# Mutating a minibinder against an ABC transporter-related protein

The target was an ABC transporter-related protein from Actinomycetes.

Target sequence: MIEVEGLCKRRGGRFVVRELGFRVGAGRVTAFLGPNGAGKSTTLRVLLGLDRADSGRALVRGVPYARLRWPLRVVGAVLEDGAHPARSGRGHLGWVARSNGIALSRVSEVLGVAGLSDFGGVRVGAYSLGMRRRLAVACALLGEPEVLVLDEPLNGLDPEGIRWLRRVVREFADSGGAVLLSSHLVAEAEAVADDVVVVDRGRLVASGTVAEVVGARGSLEEAFFALTGGAA

Starting binder sequence: GMTKKEFKEKMKELEEDFKLNVIDFFEELKKIQDNSGLDDVQLNYHLRMLEMYLRAIKAVQKEIIELIKEYYQ

Folding the sequences together gives this model.
């Protein structure tokens, strides 16, 4: 579903991503782990057609994102809270559906998934952080995509929000979808992930199933600490 | 049938959505005008956003016409 091959990206003359390669399979949740500043968001921005790579490539269903005719029907993404504060939650989802040829019946469906059905008429400017995150995930699901790409989706959520997000992500993968989620919250990511890609300083440090990366250590968090600059 | 109150409330929502899409279109256009250093990927993103706002405007316009037809039938 997702293929990253030899990806390099510089900012201000410094490499932020350095020959990064990994794959994300259908039906799998892949946690993309690394310290803040390790190149995670830059990689996702290249994958989603927001930044140009200096070399290498990032593919979704075998093509660059920019070549997808209706990208929101293939890839659902959460990078930032992008809803206009003056729009209602329903108004935002309606805008995205209308602009991408998605049936308006999907708006009610994804509001339900997000637990926002009773708040659809409320302006986004009045939403809590948790409500805005739920709206962003609802929007990512709107086009019935095959792939979810989530940048730090667990960050800032209370325990209820984390459980909700894990359930959404797990159900999406169990239905055959591919999920790539970035995180520096390793223990929380371990609870939902099938596979792990660990990056540090823009480079791949380890990849494999959770069990493979954990190895003889007690947890993914212990393995992560040993693999990243905190241990070396 | 639809009441006068229902018609006015639905029309107000559509009007506001239409206005927001127009505002957002011109704000996106300004981002393009203010940044002379866009690469091809960034330009493609902004062009897609302009297209999305235009498609949304056209959809809302159609809904406004249909609402008027429904109320006056």
């Amino acid at each position: 579903m997702i293929e990253v091959e030899g990806l390099c990206k510089r900012r201000g003359g410094r490499f932020v991503v350095r020959e990064l390669g990994f794959r994300v399979g259908a039906g799998r949740v892949t946690a993309f782990l690394g310290p803040n500043g390790a190149g995670k968001s830059t990689t996702l921005r290249v994958l989603l057609g927001l930044d140009r790579a200096d070399s290498g490539r990032a593919l979704v269903r075998g093509v660059p994102y920019a070549r997808l005719r209706w990208p929101l029907r293939v890839v659902g993404a959460v990078l930032e809270d992008g809803a206009h504060p003056a729009r209602s939650g329903r108004g935002h989802l309606g805008w995205v559906a209308r602009s991408n040829g998605i049936a308006l019946s999907r708006v009610s469906e994804v509001l339900g998934v997000a637990g926002l059905s009773d708040f659809g008429g409320v302006r986004v400017g009045a939403y809590s952080l948790g409500m805005r995150r739920r709206l962003a995930v609802a929007c990512a699901l709107l086009g019935e995509p095959e792939v979810l790409v989530l940048d730090e989706p667990l960050n800032g959520l209370d325990p209820e929000g984390i459980r909700w997000l894990r359930r959404v992500v797990r159900e999406f993968a169990d239905s055959g979808g591919a999920v790539l989620l970035s995180s520096h919250l390793v223990a929380e990511a371990e609870a939902v992930a099938d596979d792990v890609v660990v990056v540090d300083r823009g480079r791949l440090v380890a990849s494999g199933t959770v069990a493979e990366v954990v190895g003889a250590r007690g947890s993914l968090e212990e393995a992560f600490f040993a693999l990243t600059g905190g241990a070396a | 049938g639809m009441t006068k109150k229902e018609f006015k409330e639905k029309m107000k929502e559509l009007e506001e959505d239409f206005k927001l899409n127009v505002i957002d279109f011109f704000e996106e256009l300004k981002k393009i005008q203010d940044n002379s250093g866009l690469d091809d990927v960034q330009l493609n993103y902004h062009l897609r956003m302009l297209e999305m706002y235009l498609r949304a405007i056209k959809a809302v316009q159609k809904e406004i016409i249909e609402l008027i037809k429904e109320y006056y039938q």

All structures and binding outcomes here were computed predictions, and none was measured.

## p.Met52Lys + p.Glu63Arg

The p.Met52Lys + p.Glu63Arg variant ranked far worse than the starting binder, which remained the current lead. Binder Met52 had rested against target Trp95 and Ser99, while Glu63 had formed a salt bridge with target Arg98. No reliable complex emerged, possibly because one mutation charged a nonpolar contact and the other turned attraction into repulsion.

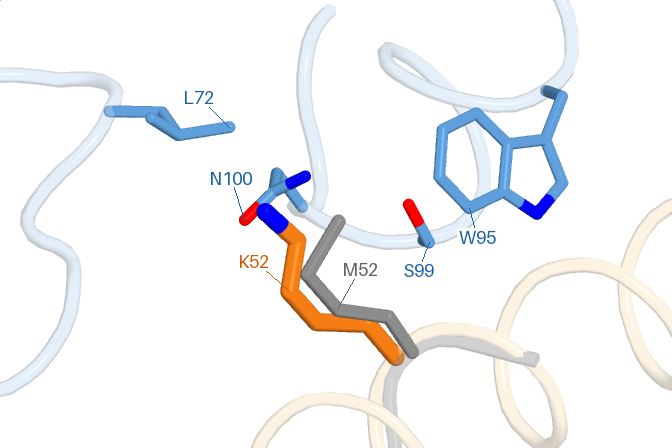
Binder p.Met52Lys overlaid on the starting pose (old side chain gray, new orange), with target Leu72, Trp95 and Ser99 in blue. Only one of the repeated predictions is pictured each time, with dashes for its possible hydrogen bonds; the text counts only contacts that most of the models share.

## p.Leu20Tyr + p.Asn21Glu

Introducing p.Leu20Tyr + p.Asn21Glu gave a better predicted binder, which became the current lead. In the binder's first helix, Leu20 had touched target Arg87; the larger tyrosine also reached target Ala86. Glu21 replaced hydrogen bonds to target Arg87 and Trp95 with a salt bridge to the former and packing against the latter. Broader packing, charge pairing or both may have helped.

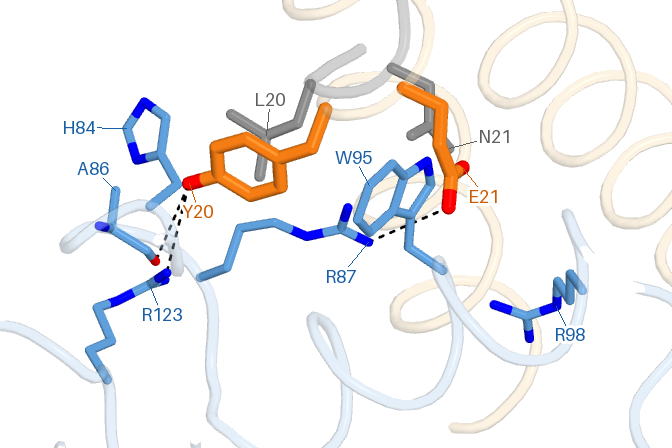
Binder p.Leu20Tyr + p.Asn21Glu with target Ala86, Arg87 and Trp95.

## p.Asp40Gly + p.Tyr53Phe

With p.Asp40Gly + p.Tyr53Phe, both in the binder's second helix, the modelled interaction got weaker. Glycine lost the salt bridge to target Arg52, while phenylalanine preserved packing against target Trp95. Binder Glu21 and Asp24 gained bridges to target Arg98 and Arg87, respectively, so the contacts did not readily explain the decline.

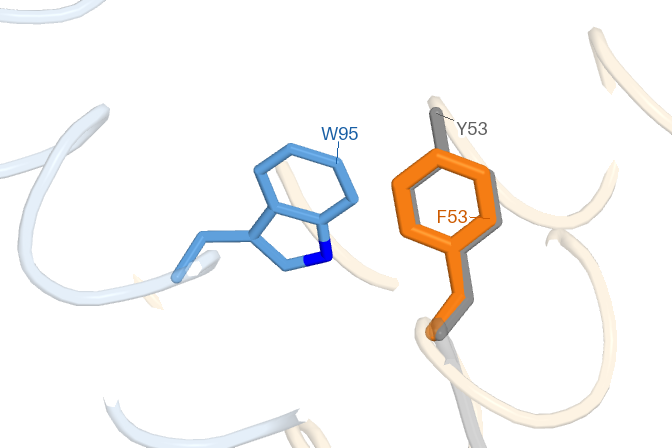
Binder p.Tyr53Phe beside target Trp95.

## p.Asp40Gly + p.Ala59Tyr + p.Glu63Pro

The p.Asp40Gly + p.Ala59Tyr + p.Glu63Pro variant was a far poorer predicted binder and could not be placed confidently. Binder Asp40 had paired with target Arg52, and Ala59 and Glu63 had both met target Arg98. Proline removed a negative charge and, lacking a backbone amide hydrogen, may also have disturbed the helix.

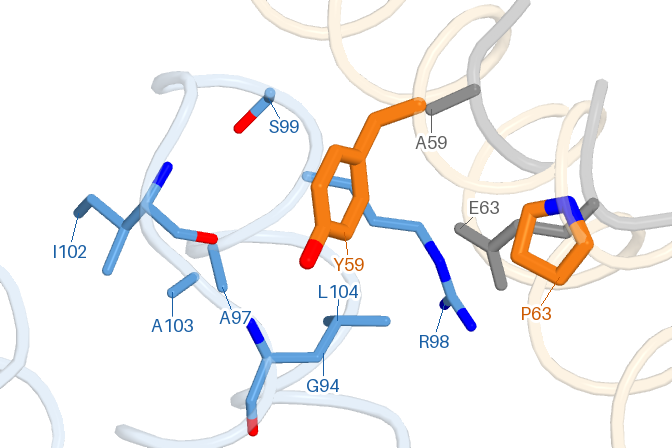
Binder p.Ala59Tyr + p.Glu63Pro overlaid on the lead's pose, near target Arg98 and Leu104.

## p.Tyr53Arg + p.Arg55Asn

Together, p.Tyr53Arg + p.Arg55Asn were predicted to diminish binding greatly. Binder Arg53 still touched target Trp95, but offered a flexible, charged chain in place of a ring. The shorter Asn55 stayed against target Ser99, losing both the hydrogen bond to its backbone and the contact with target Trp70. Either change could have been costly.

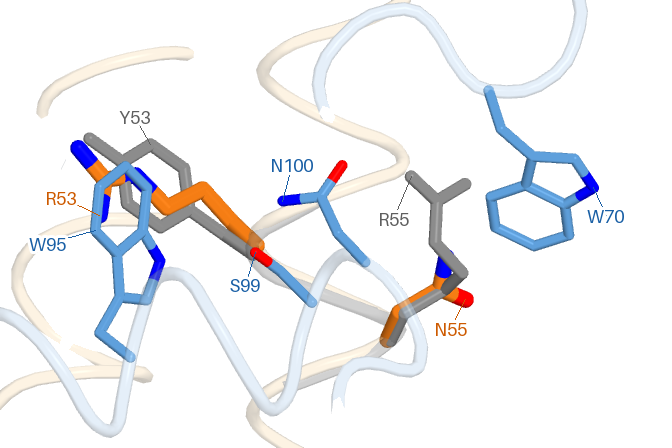
Binder p.Tyr53Arg + p.Arg55Asn with target Trp70, Trp95 and Ser99.

## p.Tyr45His + p.Ala59Phe

The p.Tyr45His + p.Ala59Phe variant ranked worse than the current lead. Histidine kept the contact with target Leu50, and phenylalanine reached target Leu104 as well as Arg98. However, binder Met49 lost its packing against target Trp95, and Glu63 its bridge to target Arg98, suggesting that added bulk displaced existing interactions.

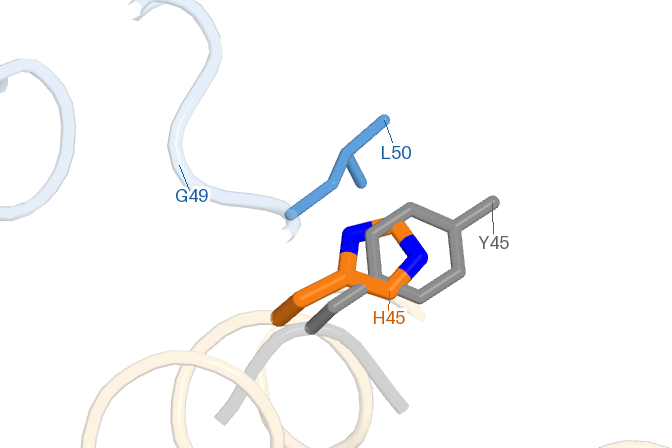
Binder p.Tyr45His beside target Gly49 and Leu50.

## p.Leu14Glu + p.Val41Gln + p.Ala56Arg

Combining p.Leu14Glu + p.Val41Gln + p.Ala56Arg was far inferior by the score and yielded no dependable complex. Binder Leu14 had only grazed target Arg98, whereas Val41 had nestled against the target's Gly49–Arg52 loop and Ala56 against target Ser99. Arginine may have been too large for alanine's space.

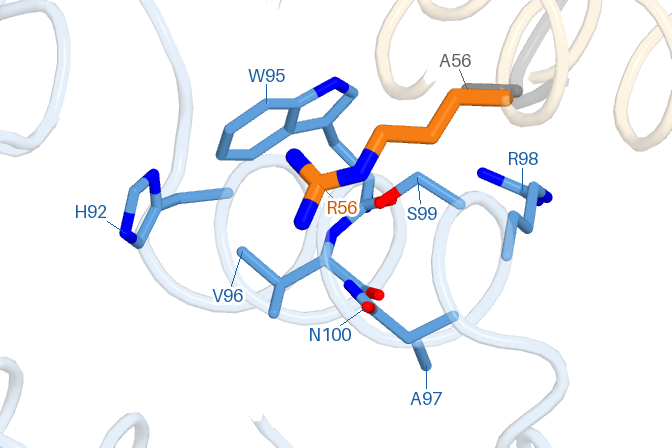
Binder p.Ala56Arg overlaid on the lead's pose, among target Trp95, Arg98 and Ser99.

## p.Arg55Lys + p.Ala56Val

After p.Arg55Lys + p.Ala56Val, the modelled interaction became much weaker and its geometry uncertain. Both original residues had touched target Ser99. Lysine kept the charge but lacked arginine's flat, hydrogen-bonding guanidinium group, while valine was bulkier and less suited to a helix than alanine. Either difference might have mattered.

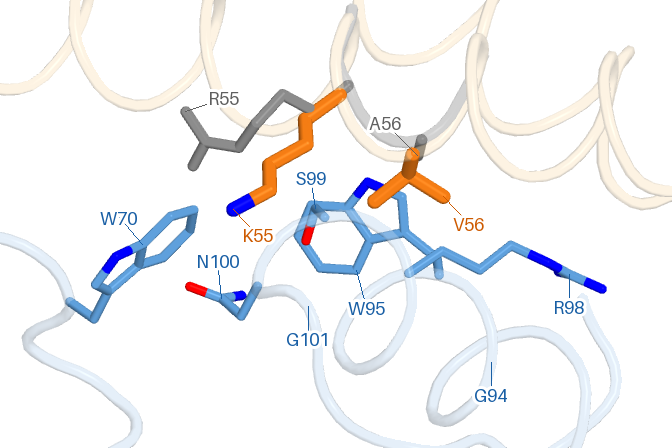
Binder p.Arg55Lys + p.Ala56Val overlaid on the lead's pose, near target Trp70, Trp95 and Ser99.

## p.Val41Leu + p.Arg48Gln + p.Arg55Gln

The p.Val41Leu + p.Arg48Gln + p.Arg55Gln variant ranked far worse, with no trustworthy placement. Binder Arg48 and Arg55 had hydrogen-bonded to the target backbone at Ala66 and Ser99, respectively. The glutamines may have fallen short, and leucine may have fitted the target's Gly49–Arg52 loop less well.

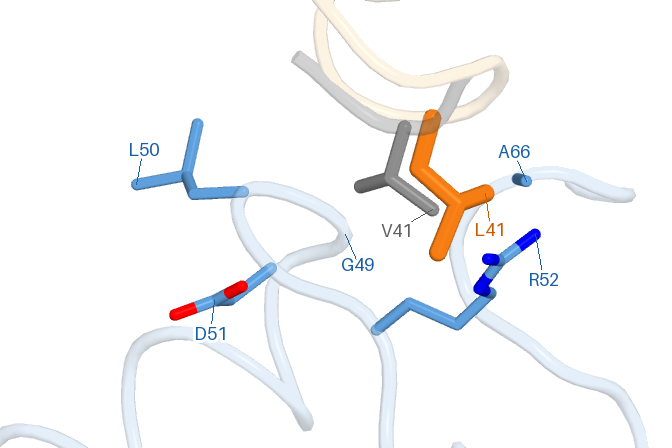
Binder p.Val41Leu with target Gly49–Arg52 and Ala66.

## p.Arg55Leu + p.Glu63Asp

Making p.Arg55Leu + p.Glu63Asp produced a much poorer predicted binder whose contacts could not be assigned. Leucine's side chain could not replace the hydrogen bond to target Ser99. Aspartate retained glutamate's charge but, being one carbon shorter, perhaps reached target Arg98 less easily.

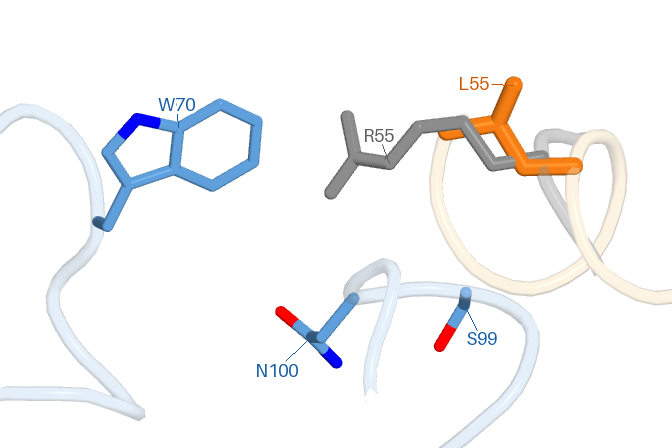
Binder p.Arg55Leu near target Trp70, Ser99 and Asn100.

## p.Asp40Lys + p.Asn44Asp + p.Ala59Arg

The mutations p.Asp40Lys + p.Asn44Asp + p.Ala59Arg were predicted to diminish binding sharply, leaving no reliable pose. Binder Asn44 had only brushed target Ala66. The other two mutations put positive charges at positions that had faced target Arg52 and Arg98, making repulsion a plausible cause.

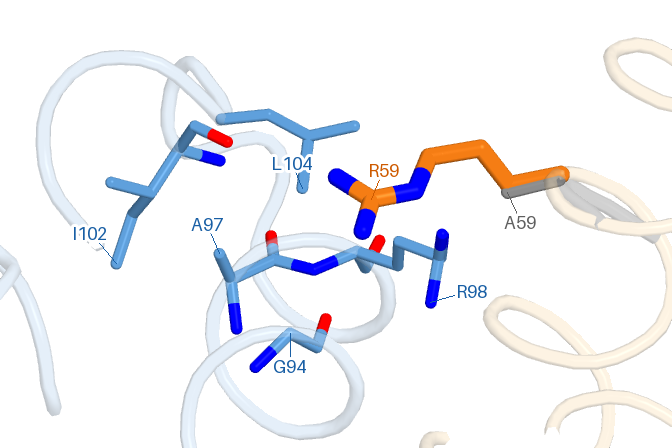
Binder p.Ala59Arg overlaid on the lead's pose, near target Arg98 and Leu104.

## p.Val41Ile + p.Tyr53Phe + p.Arg55Tyr

The p.Val41Ile + p.Tyr53Phe + p.Arg55Tyr variant was far inferior by the score and had no clear binding orientation. The first two changes were conservative, at sites facing the target's Gly49–Arg52 loop and Trp95. A rigid tyrosine may have failed to reproduce arginine's contacts with target Trp70 and Ser99.

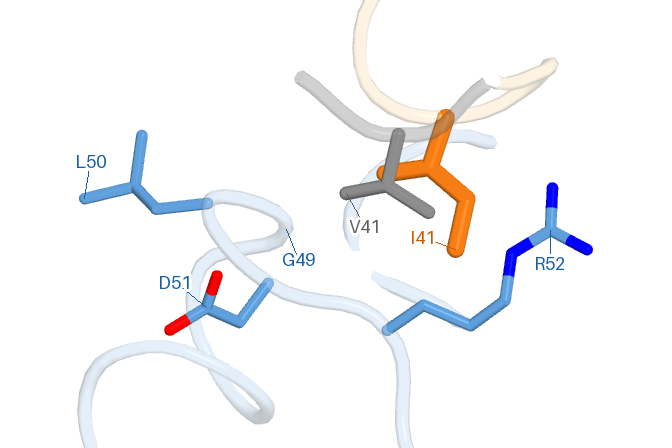
Binder p.Val41Ile beside target Gly49–Arg52.

## p.Glu16Thr + p.Tyr53Met

With p.Glu16Thr + p.Tyr53Met, the design ranked far worse and its placement was uncertain. Binder Glu16 had scarcely reached target Arg123, so losing the aromatic ring against target Trp95 seemed the likelier cause, although it was not isolated.

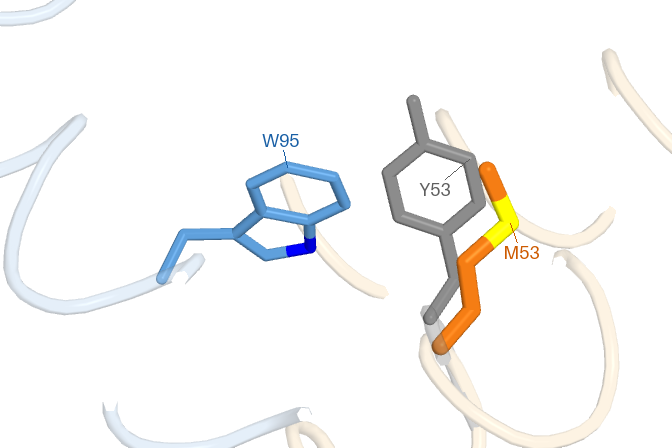
Binder p.Tyr53Met next to target Trp95.

## p.Asp24Lys + p.Ala56Pro

The pair p.Asp24Lys + p.Ala56Pro made the modelled interaction far weaker, with no credible complex. Binder Asp24 had lightly touched target His84 and Arg87, where lysine risked repulsion. Proline may have bent the helix where Ala56 had met target Ser99.

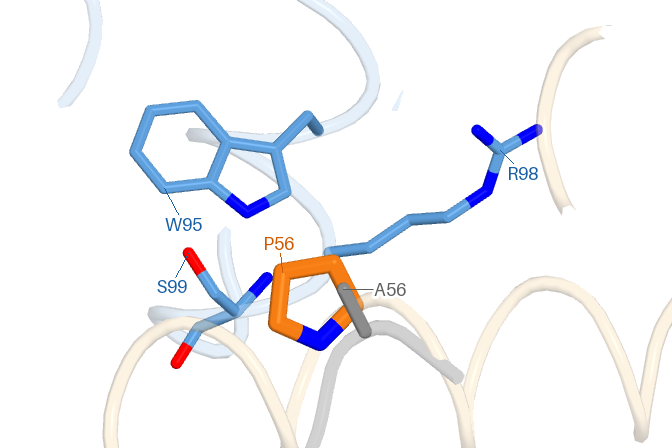
Binder p.Ala56Pro overlaid on the lead's pose, near target Trp95, Arg98 and Ser99.

## p.Glu21Asp + p.Asp40Gly + p.Gln42Lys

The p.Glu21Asp + p.Asp40Gly + p.Gln42Lys variant ranked better and became the current lead. Binder Asp21 kept the bridge to target Arg87 but no longer touched target Trp95. Gly40 gave up target Arg52, while Lys42 paired with target Asp51, where glutamine had merely skimmed target Leu50.

Elsewhere, binder Tyr20 gained packing against target His84 and a backbone hydrogen bond to target Arg87, which also paired with binder Asp24. These gains apparently outweighed the losses, which included binder Asp17's bridge to target Arg87 and Val41's contact with target Gly49.

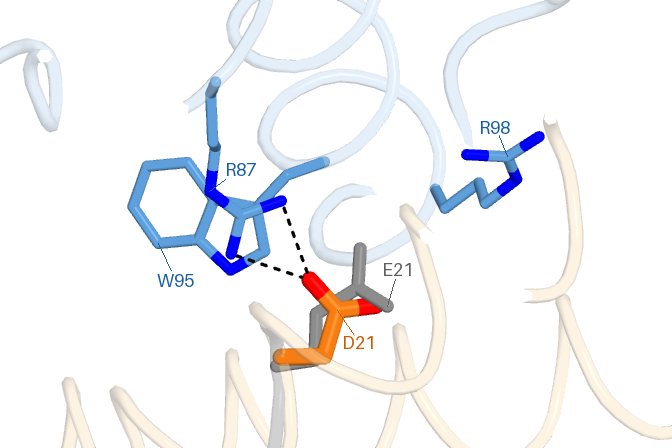
Binder p.Glu21Asp with target Arg87, Trp95 and Arg98.

## p.Val41Ala + p.Tyr45Leu + p.Arg55Leu

Adding p.Val41Ala + p.Tyr45Leu + p.Arg55Leu gave a poorer predicted binder than the new lead. Ala41 lost steady contact with target Leu50–Arg52, although Leu45 still met target Leu50. Leu55 touched target Ser99 but lost the hydrogen bond and target Trp70. Binder Tyr20 and Lys42 also lost target His84 and Asp51, respectively, suggesting that the smaller side chains loosened the wider interface.

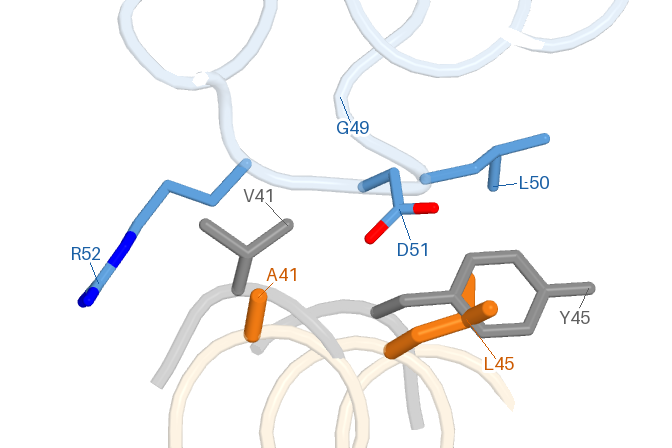
Binder p.Val41Ala + p.Tyr45Leu beside target Gly49–Arg52.

## p.Asp24Glu + p.Tyr53Phe

The mutations p.Asp24Glu + p.Tyr53Phe were predicted to boost binding and were carried into the current lead. The longer Glu24 retained the bridge to target Arg87 and added packing against target His84. Phe53 kept a ring against target Trp95. Glutamate's extra reach was a plausible benefit, though neither mutation was tested alone.

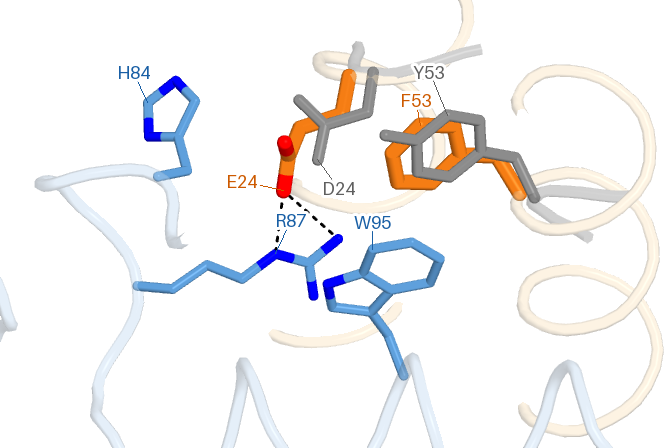
Binder p.Asp24Glu + p.Tyr53Phe with target His84, Arg87 and Trp95.

## p.Asp21Ala + p.Glu24Arg + p.Glu63Arg

The p.Asp21Ala + p.Glu24Arg + p.Glu63Arg variant ranked far worse and could not be positioned reliably. Binder Asp21 and Glu24 had paired with target Arg87, and Glu63 with target Arg98. Removing or reversing these charges probably spoiled the match to this positive surface.

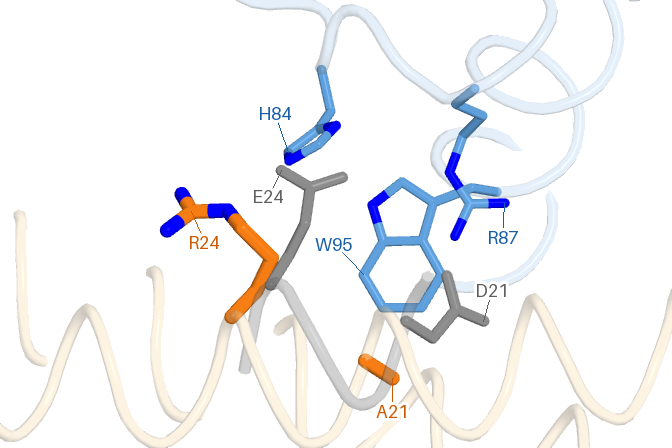
Binder p.Asp21Ala + p.Glu24Arg near target His84, Arg87 and Trp95.

## The final design

The best design carried p.Leu20Tyr + p.Asn21Asp + p.Asp24Glu + p.Asp40Gly + p.Gln42Lys + p.Tyr53Phe. It ranked far better than the start, and its interface was predicted with confidence.

Final binder sequence: GMTKKEFKEKMKELEEDFKYDVIEFFEELKKIQDNSGLDGVKLNYHLRMLEMFLRAIKAVQKEIIELIKEYYQ

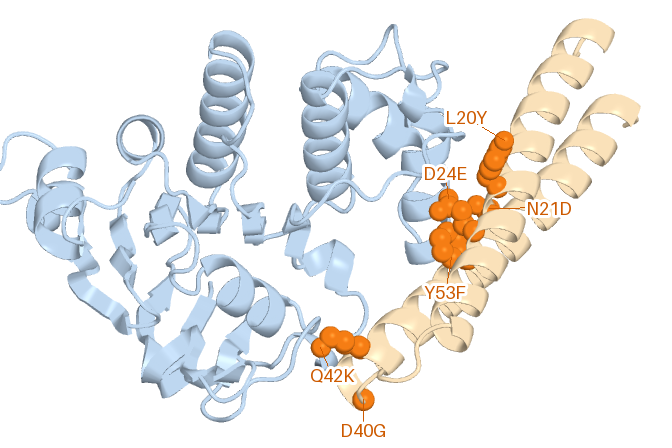
The final complex, with the target pale blue, the binder pale orange and side chains differing from the start as orange spheres.

## What the predictions favored

Because mutations always came in groups, the preferences at individual positions were inferred. The predictions favored acidic binder residues facing the target's arginines: Asp21 and Glu24 at target Arg87, and Asp17 and Glu63 at target Arg98. Binder Tyr20 added broad packing across target His84, Ala86 and Arg87.

Around target Trp95, they favored nonpolar binder Met49 and Met52, an aromatic ring at 53 and a small Ala56, with Ala59 and Val60 against nearby target Arg98. Binder Arg55 hydrogen-bonded to the backbone of target Ser99, and every variant replacing it ranked worse. At the target's Leu50–Arg52 loop, binder Val41 supplied compact packing and Lys42 a complementary charge, while the salt bridge from binder Asp40 was dispensable in that setting.

The predictions argued against positive charges at binder positions 24, 59 and 63, larger side chains at 56 and 59, and proline within the second helix.